# Designing a minibinder for a Chitinophaga lipocalin-like protein

The target is a lipocalin-like domain-containing protein from Chitinophaga.

Target sequence: MFRKLCLLFLVCTACKKDPVKPVPKLLNGTWQGRYGNISSPEPGDTAFGPLTAVYTIDFKDNGTMTVYDGRKEDAALMAEGVYSLQNGKLFGEYTYVRGSSSTFSIQAILHKPDSLAGTWRIGSWGPTGGKFFLKK

Starting binder sequence: QSLGKRVEEMEENDPAIRRIVDNAGYLAAEIRKNRDEEALKHYKELIEHAKSQGDDPILIRFLEEILERLQ

Structure prediction before any mutation:
């Protein structure tokens, strides 16, 4: 909860008097894809586990997002978080709404108009994670 | 019942725990296969992160038992 607020403040304080302008409308909405785990965690290693888990993120124009561990129509809301987009690079952090209190983070490159590819990590840029992609 | 069985039950009801355990399993496989020092470092960091987040002691003990066998 506290980290969501801190990340939200960072988005809000990106501008002086007009705090939330860097989130373009093309992110707003439901994006679905898959995530997997890293099979080799060494730096620069491109070996990754298969992207088998369905992954859905609903980005909102106020800099918040909701995460579903499955298709949105099939899955309950699993997590809430915040995100920002700077120079085509997405950063996000979310926490599951029930169960474990652990946070997860993402970084991704936006391939306009409808594709994100990147990595997720356990924690606020934590020790390990995997790859993911999302399509709108 | 064993820690493994208890953690399996937690995974069924907690997707965040499932993602943590799955990732730990991939790290453990790299440690066993390649004696990978970076993977071992990351595994230890994962445990410390889980502790810092106040994750379930059963999960933490499970991860620690695996770590003991990897060393």
């Amino acid at each position: 909860m506290f980290r969501k607020l801190c990340l939200l403040f960072l988005v809000c304080t990106a501008c002086k008097k007009d705090p939330v302008k860097p989130v373009p409308k093309l992110l707003n909405g439901t994006w679905q894809g898959r995530y997997g785990n890293i099979s080799s965690p060494e730096p620069g290693d491109t070996a990754f586990g298969p992207l088998t888990a369905v992954y859905t993120i609903d980005f909102k124009d106020n800099g918040t997002m909701t995460v579903y561990d499955g298709r949105k129509e099939d899955a309950a809301l699993m997590a809430e978080g915040v995100y920002s987009l700077q120079n085509g690079k997405l950063f996000g952090e979310y926490t599951y709404v029930r169960g474990s209190s652990s946070t997860f983070s993402i970084q991704a490159i936006l391939h306009k108009p409808d594709s994100l590819a990147g990595t997720w990590r356990i924690g606020s840029w934590g020790p390990t994670g995997g790859k993911f992609f999302l399509k709108k | 019942q064993s820690l493994g069985k208890r953690v399996e039950e937690m995974e069924e009801n907690d997707p965040a725990i499932r993602r943590i355990v799955d990732n730990a399993g991939y790290l453990a496989a790299e440690i066993r296969k390649n004696r990978d020092e970076e993977a071992l470092k990351h595994y230890k960091e994962l445990i410390e992160h889980a502790k810092s987040q106040g994750d379930d002691p059963i999960l933490i003990r499970f991860l620690e038992e695996i770590l003991e066998r990897l060393q």

All structures and outcomes here are computed predictions, with no assay behind them.

## 1. D14→S and A16→F

Problem: The baseline, meaning the best binder so far, is the starting design. Its loop residue D14 touches target G99 and hydrogen-bonds to the S100 backbone, while A16 in helix 2 rests against target Y96 and F104. What do serine and phenylalanine do here?

Solution: Predicted binding is much weaker, and the model cannot place the candidate reliably. Phenylalanine may crowd the target's rings, or serine may anchor the loop poorly. The baseline stays.

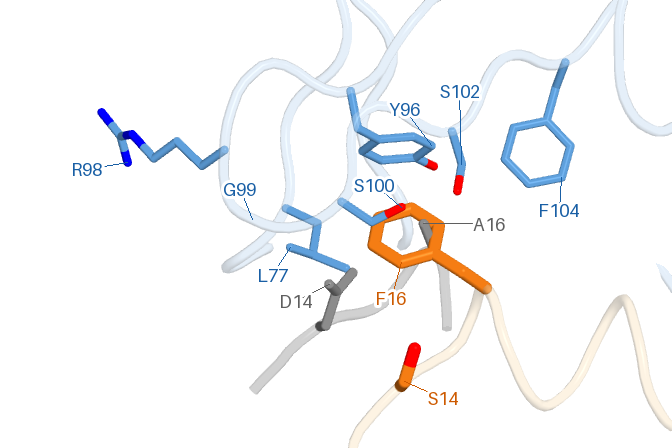
D14→S and A16→F near target Y96, G99, S100 and F104, with old side chains gray, new ones orange and target residues blue. Only one of the repeated predictions is pictured each time, with dashes for its possible hydrogen bonds; a bond that most other predictions lack is treated as absent in the text.

## 2. Y26→A

Problem: Binder Y26, in helix 2, lies against target loop residues N37, I38 and S39. What follows from removing its ring?

Solution: Predicted affinity rises sharply, and Y26→A enters the baseline. Alanine only grazes target N37. The tyrosine may have crowded this loop, so that its contacts cost more than they contributed.

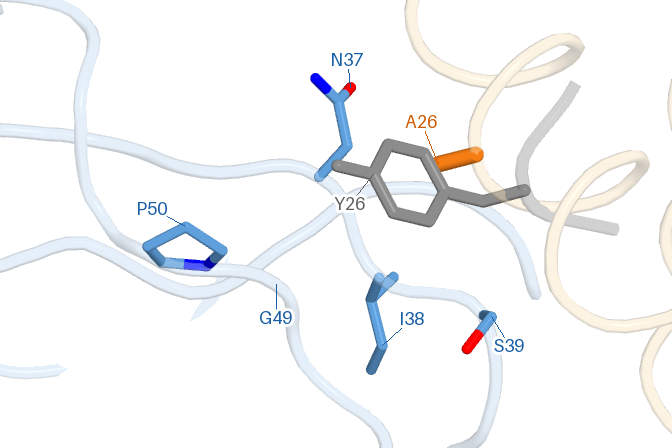
Y26→A beside target N37, I38 and S39.

## 3. D14→N, P15→L and A39→L

Problem: Binder D14 hydrogen-bonds to the target S100 backbone, P15 meets target L77 and Y96, and A39 in helix 3 has no lasting contact. How do these replacements fare together?

Solution: The calculation strongly disfavors them and finds no dependable pose. Aspartate followed by proline often stabilizes the start of a helix, so losing both may loosen helix 2. None is kept.

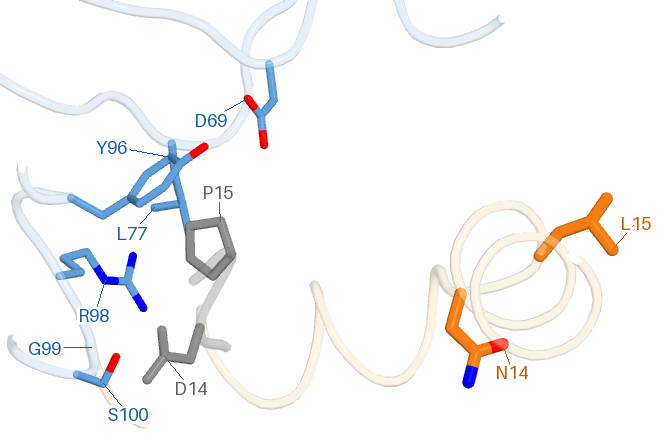
D14→N and P15→L overlaid on the baseline pose, near target L77, Y96 and S100.

## 4. N23→H and H49→Y

Problem: Binder N23, in helix 2, touches target I122 and hydrogen-bonds to T128 and the G129 backbone. Binder H49, in helix 3, touches target W125. What happens with larger side chains at both?

Solution: Predicted binding is stronger, and both join the baseline. H23 keeps those hydrogen bonds, adds one to the target N37 backbone and reaches W120. Y49 lies against target I122, G123 and P127, while binder L27 leaves target S39. Either the added hydrogen bond or the tyrosine's packing could explain the gain.

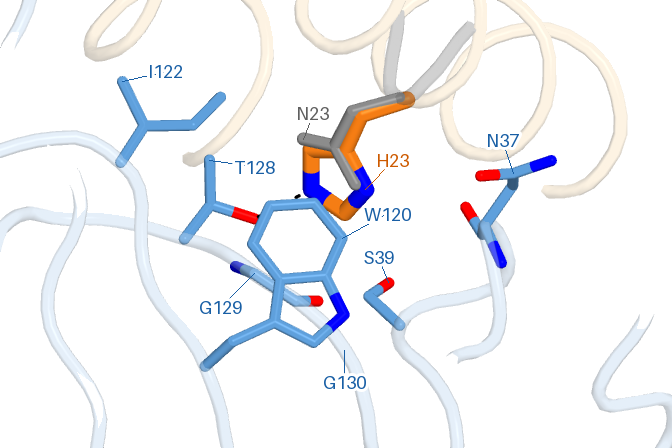
N23→H among target N37, W120, I122, T128 and G129.

## 5. R19→E, A26→I and L46→H

Problem: Binder R19, in helix 2, sits among target Y35, Y96, F104 and W120, hydrogen-bonding to Y94 and Y96. A26 touches target N37 and I38, and L46 in helix 3 meets target I122 and T128. What does changing all three do?

Solution: Predicted affinity falls steeply, with no reliable placement, so the baseline stands. Aromatic faces attract positive charge, making glutamate a plausible cause, though bulk at 26 or polarity at 46 could contribute.

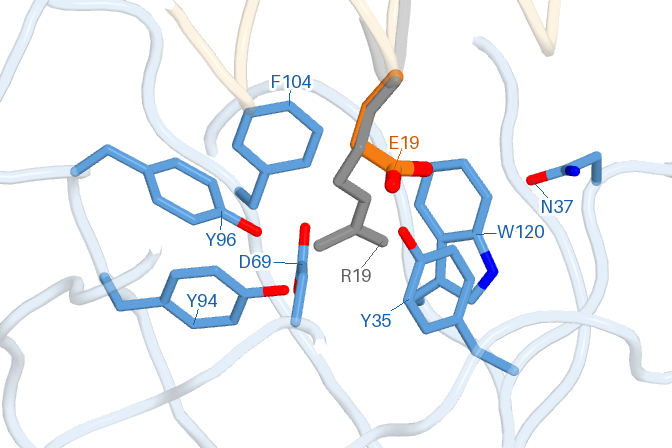
R19→E overlaid on the baseline pose, among target Y35, Y94, Y96, F104 and W120.

## 6. I20→L and Y49→D

Problem: Binder I20, in helix 2, and Y49 both touch target I122, with Y49 extending over G123 and P127. How do leucine and aspartate compare?

Solution: Predicted affinity is far lower, the pose is uncertain, and both are dropped. A short, charged aspartate probably covers this largely nonpolar patch poorly, although leucine's different branching may also matter.

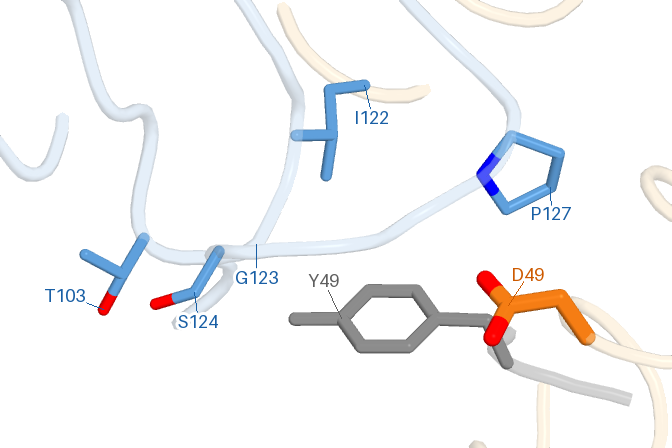
Y49→D near target I122, G123 and P127.

## 7. P15→S and A26→E

Problem: Binder P15 rests on target L77 and Y96, and A26 on target N37 and I38. What comes of making both polar?

Solution: This candidate is strongly disfavored by the calculation and set aside. S15 hydrogen-bonds to target D69 and still touches Y96, while E26 touches N37. The binder shifts, with H42 reaching target P41 and Y49 reaching G126. R19 loses its bond to target Y94, and H23 leaves W120 and I122. The new contacts apparently cannot offset this disruption.

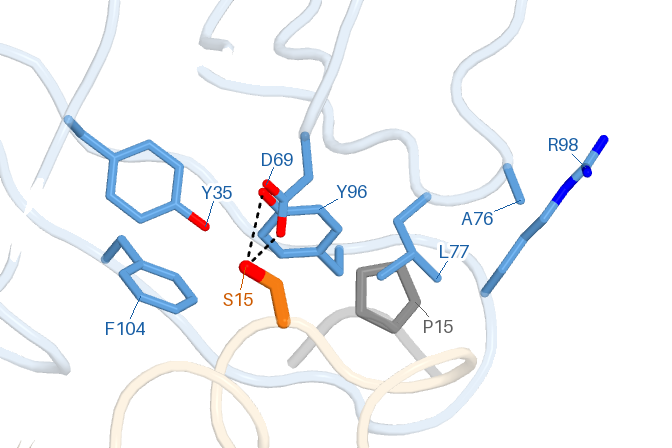
P15→S near target D69, L77 and Y96.

## 8. H23→F, R32→I and D55→I

Problem: Binder H23 hydrogen-bonds to target N37, T128 and G129, and loop residue D55 to target S102. R32, in helix 2, has no persistent contact. What is the effect of three hydrophobic replacements?

Solution: Predicted binding weakens greatly, leaving the baseline in place. F23 still touches target I122, T128 and G129 but forms no hydrogen bonds. I55 only brushes target S102, and I32 stays off the interface. The missing polar bonds are a likely cause.

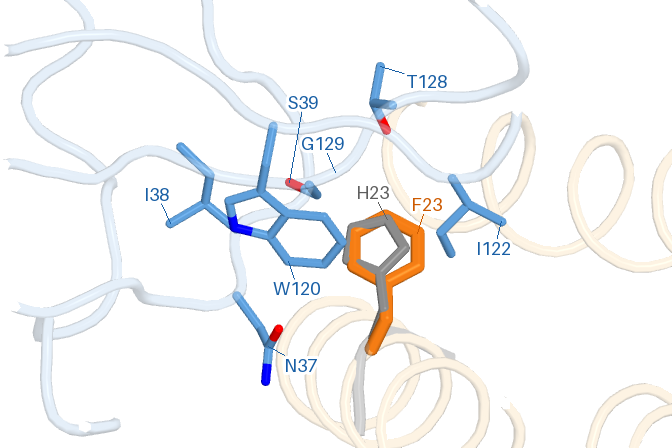
H23→F among target N37, I122, T128 and G129.

## 9. A16→L, D22→S and E30→A

Problem: Along binder helix 2, A16 meets target F104, D22 grazes target N37, and E30 brushes target I38 and S40. How does this combination fare?

Solution: Predicted affinity drops a long way, no trustworthy pose emerges, and nothing carries forward. As in candidate 1, a larger residue at 16 accompanies the loss. Space there may be tight, but neither candidate isolates that replacement.

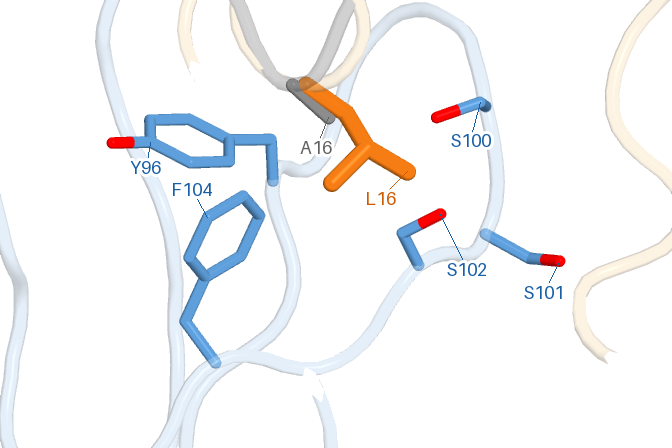
A16→L overlaid on the baseline pose, near target Y96 and F104.

## 10. R19→Q

Problem: Binder R19 lies in the target's aromatic cluster and hydrogen-bonds to Y94 and Y96. What happens with glutamine, which is polar but neutral?

Solution: Predicted binding is far weaker, with no convincing pose, and R19 stays. This replacement alone causes the loss, suggesting that the cluster needs arginine's reach, charge or flat guanidinium group.

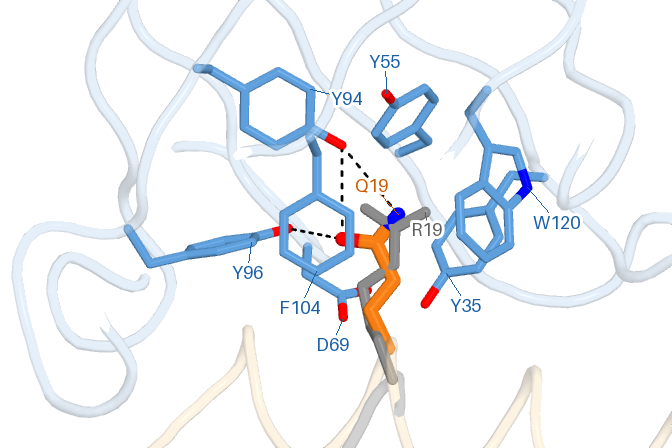
R19→Q among target Y35, Y94, Y96, F104 and W120.

## 11. R19→N and I20→V

Problem: Binder R19 reaches target F104 and W120, and neighboring I20 touches target I122. What does shortening both do?

Solution: The calculation heavily disfavors the pair and cannot settle on a placement. Asparagine is neutral and shorter than glutamine, so it probably shares that residue's shortcomings. Valine's contribution is unknown, and neither is retained.

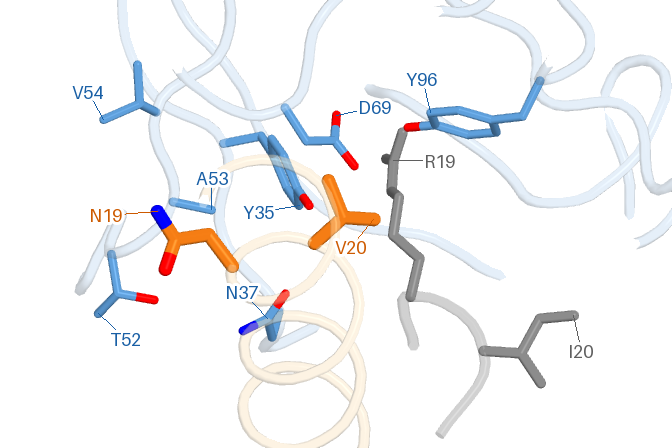
R19→N and I20→V overlaid on the baseline pose, with target Y35, N37, D69 and Y96.

## 12. Q53→A

Problem: Binder Q53, in helix 3, makes no consistent target contact in the baseline. Does trimming it matter?

Solution: Predicted affinity is much lower, so Q53 stays. Alanine makes no lasting contact either, and binder H23 loses its bond to the target G129 backbone. The contacts do not readily explain so large an effect.

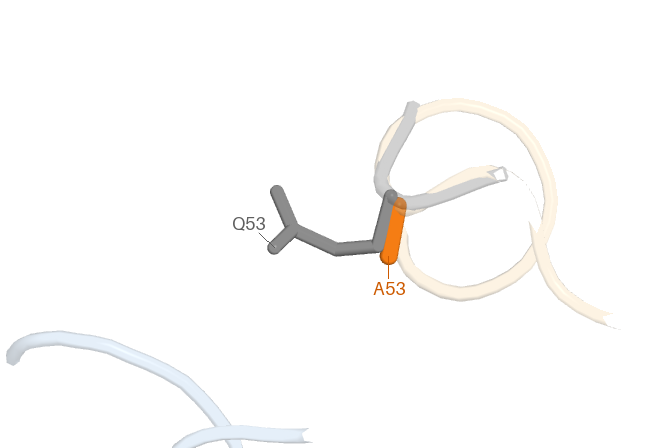
Q53→A, with no target residue close enough to draw.

## 13. R19→K, A26→G and L46→Y

Problem: Binder R19 occupies the aromatic cluster, A26 meets target N37 and I38, and L46 meets target I122 and T128. How do lysine, glycine and tyrosine compare?

Solution: Predicted affinity falls sharply, and the baseline holds. K19 keeps the bonds to target Y94 and Y96 and forms a salt bridge with D69, while binder R18 loses its own. G26 hardly touches target I38, and Y46 keeps leucine's partners. Binder H23 loses its G129 bond, and Y49 leaves target I122 for S124 and G126. Lysine may mimic arginine imperfectly, or glycine may destabilize the helix.

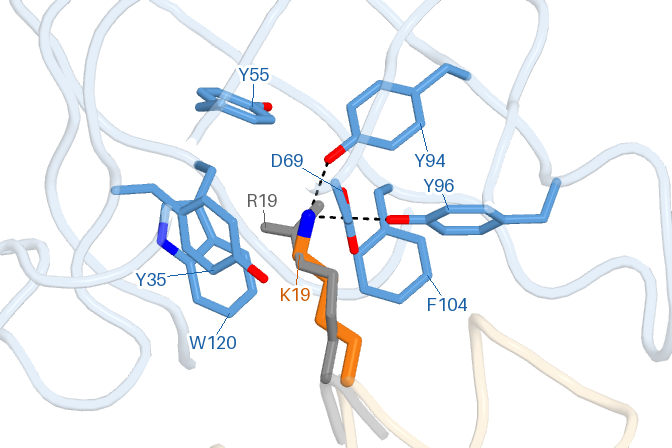
R19→K among target D69, Y94, Y96, F104 and W120.

## 14. H23→A

Problem: Binder H23 nestles against target W120 and I122 while hydrogen-bonding to N37, T128 and G129. What happens when only a methyl group remains?

Solution: Much weaker binding is predicted, and H23 is retained. Alanine makes only faint contact with target N37, I122 and T128. Together with candidate 8, this suggests that the site needs a side chain that both fills space and forms hydrogen bonds.

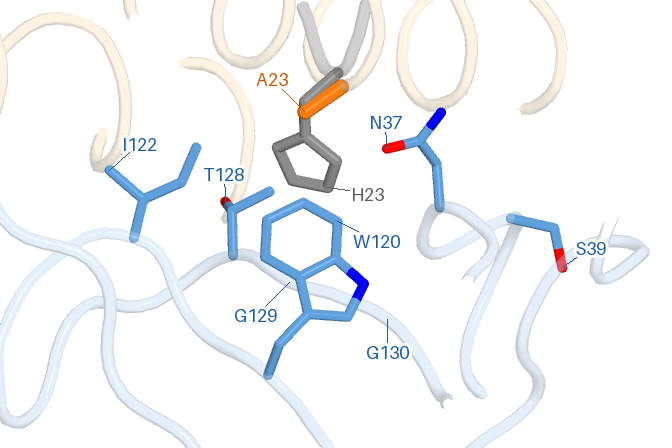
H23→A near target N37, I122, T128 and G129.

## 15. R18→E, L27→Q and Y49→R

Problem: Binder R18, in helix 2, forms a salt bridge with target D69. L27 grazes target T128, and Y49 covers target I122, G123 and P127. What do these changes in charge and polarity bring?

Solution: The candidate is strongly disfavored by the calculation, lacks a dependable pose and is discarded. Glutamate would be expected to repel target D69, and arginine may suit tyrosine's patch poorly. Their effects cannot be separated.

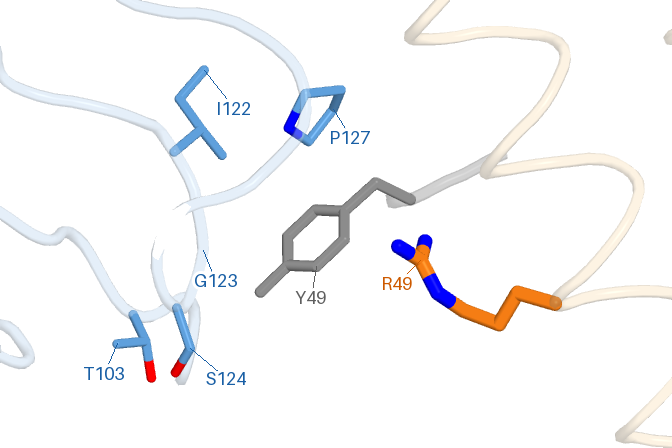
Y49→R overlaid on the baseline pose, near target I122, G123 and P127.

## 16. H42→N

Problem: Binder H42, in helix 3, touches target T128. What difference does asparagine make?

Solution: Predicted affinity is essentially unchanged, so the baseline keeps H42. N42 preserves the contact, suggesting that a ring is unnecessary here. Binder R19 gains a salt bridge with target D69 and binder D55 a hydrogen bond to target S100, without evident benefit.

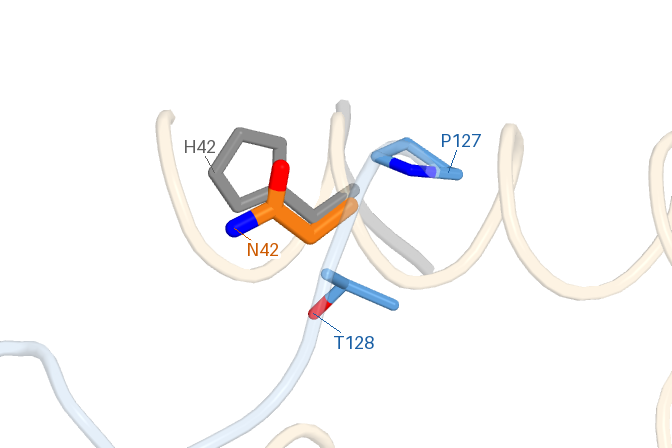
H42→N beside target P127 and T128.

## 17. L46→Y and D55→Q

Problem: Binder L46 rests against target I122 and T128, while D55 hydrogen-bonds to target S102. How do tyrosine and glutamine fare?

Solution: Predicted binding stays about level, and neither is adopted. Y46 keeps the same partners, and Q55 only skims target S102. Binder Y49 gains a bond to the target S124 backbone as H23 loses its G129 bond. That bond thus seems dispensable, and L46→Y is unlikely to explain candidate 13 alone.

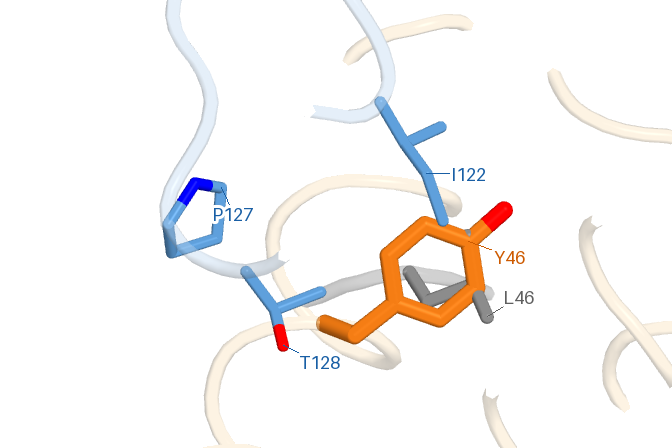
L46→Y near target I122, P127 and T128.

## 18. H23→N, A39→K and H42→N

Problem: Binder H23 hydrogen-bonds to target N37, T128 and G129, A39 has no regular contact, and H42 touches target T128. What happens when 23 returns to asparagine alongside the other replacements?

Solution: Predicted affinity is higher, and all three are kept. N23 loses the N37 bond but retains the others and the packing. K39 stays off the interface, and N42 meets target P127. Binder Y49 gains contact with target S102 and a bond to the T103 backbone, while D55 bonds to S100. H42→N was neutral alone, so the gain probably involves the other replacements or the combination.

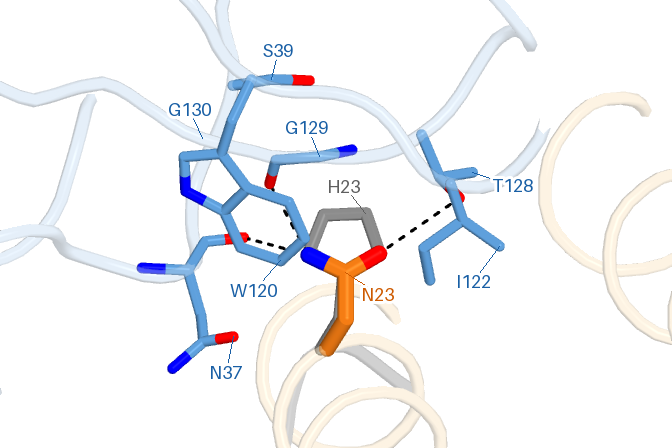
H23→N among target W120, I122, T128 and G129.

## What the predictions favor

Candidate 18 is the best design, with a confidently modelled interface and much stronger predicted binding than the start. Its net replacements are Y26→A, A39→K, H42→N and H49→Y.

Final binder sequence: QSLGKRVEEMEENDPAIRRIVDNAGALAAEIRKNRDEEKLKNYKELIEYAKSQGDDPILIRFLEEILERLQ

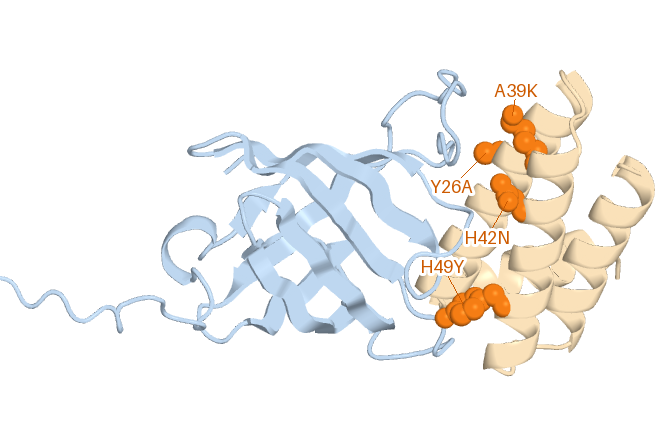
The whole final complex, with the target pale blue, the binder pale orange and side chains that differ from the start as orange spheres.

The predictions favor an interface built around binder helix 2. Position 19 wants arginine among target Y35, Y94, Y96, F104 and W120. Position 23 wants asparagine or histidine, hydrogen-bonding to the target loop at T128 and G129. At 26, alanine does much better than tyrosine beside target N37.

Evidence from combined replacements is less direct. It supports keeping the binder's D14 and P15 at the helix start, a small residue at 16, R18 opposite target D69, and I20, L46 and Y49 around target I122. Binder positions 42, 46 and 55 tolerate some variation, whereas Q53 is worth keeping despite its lack of steady contact.

The calculations argue against shortening or neutralizing binder R19, removing the hydrogen-bonding groups at 23 and placing a bulky ring at 26. More tentatively, they discourage larger residues at 16, negative charge at 18 and either charge at 49.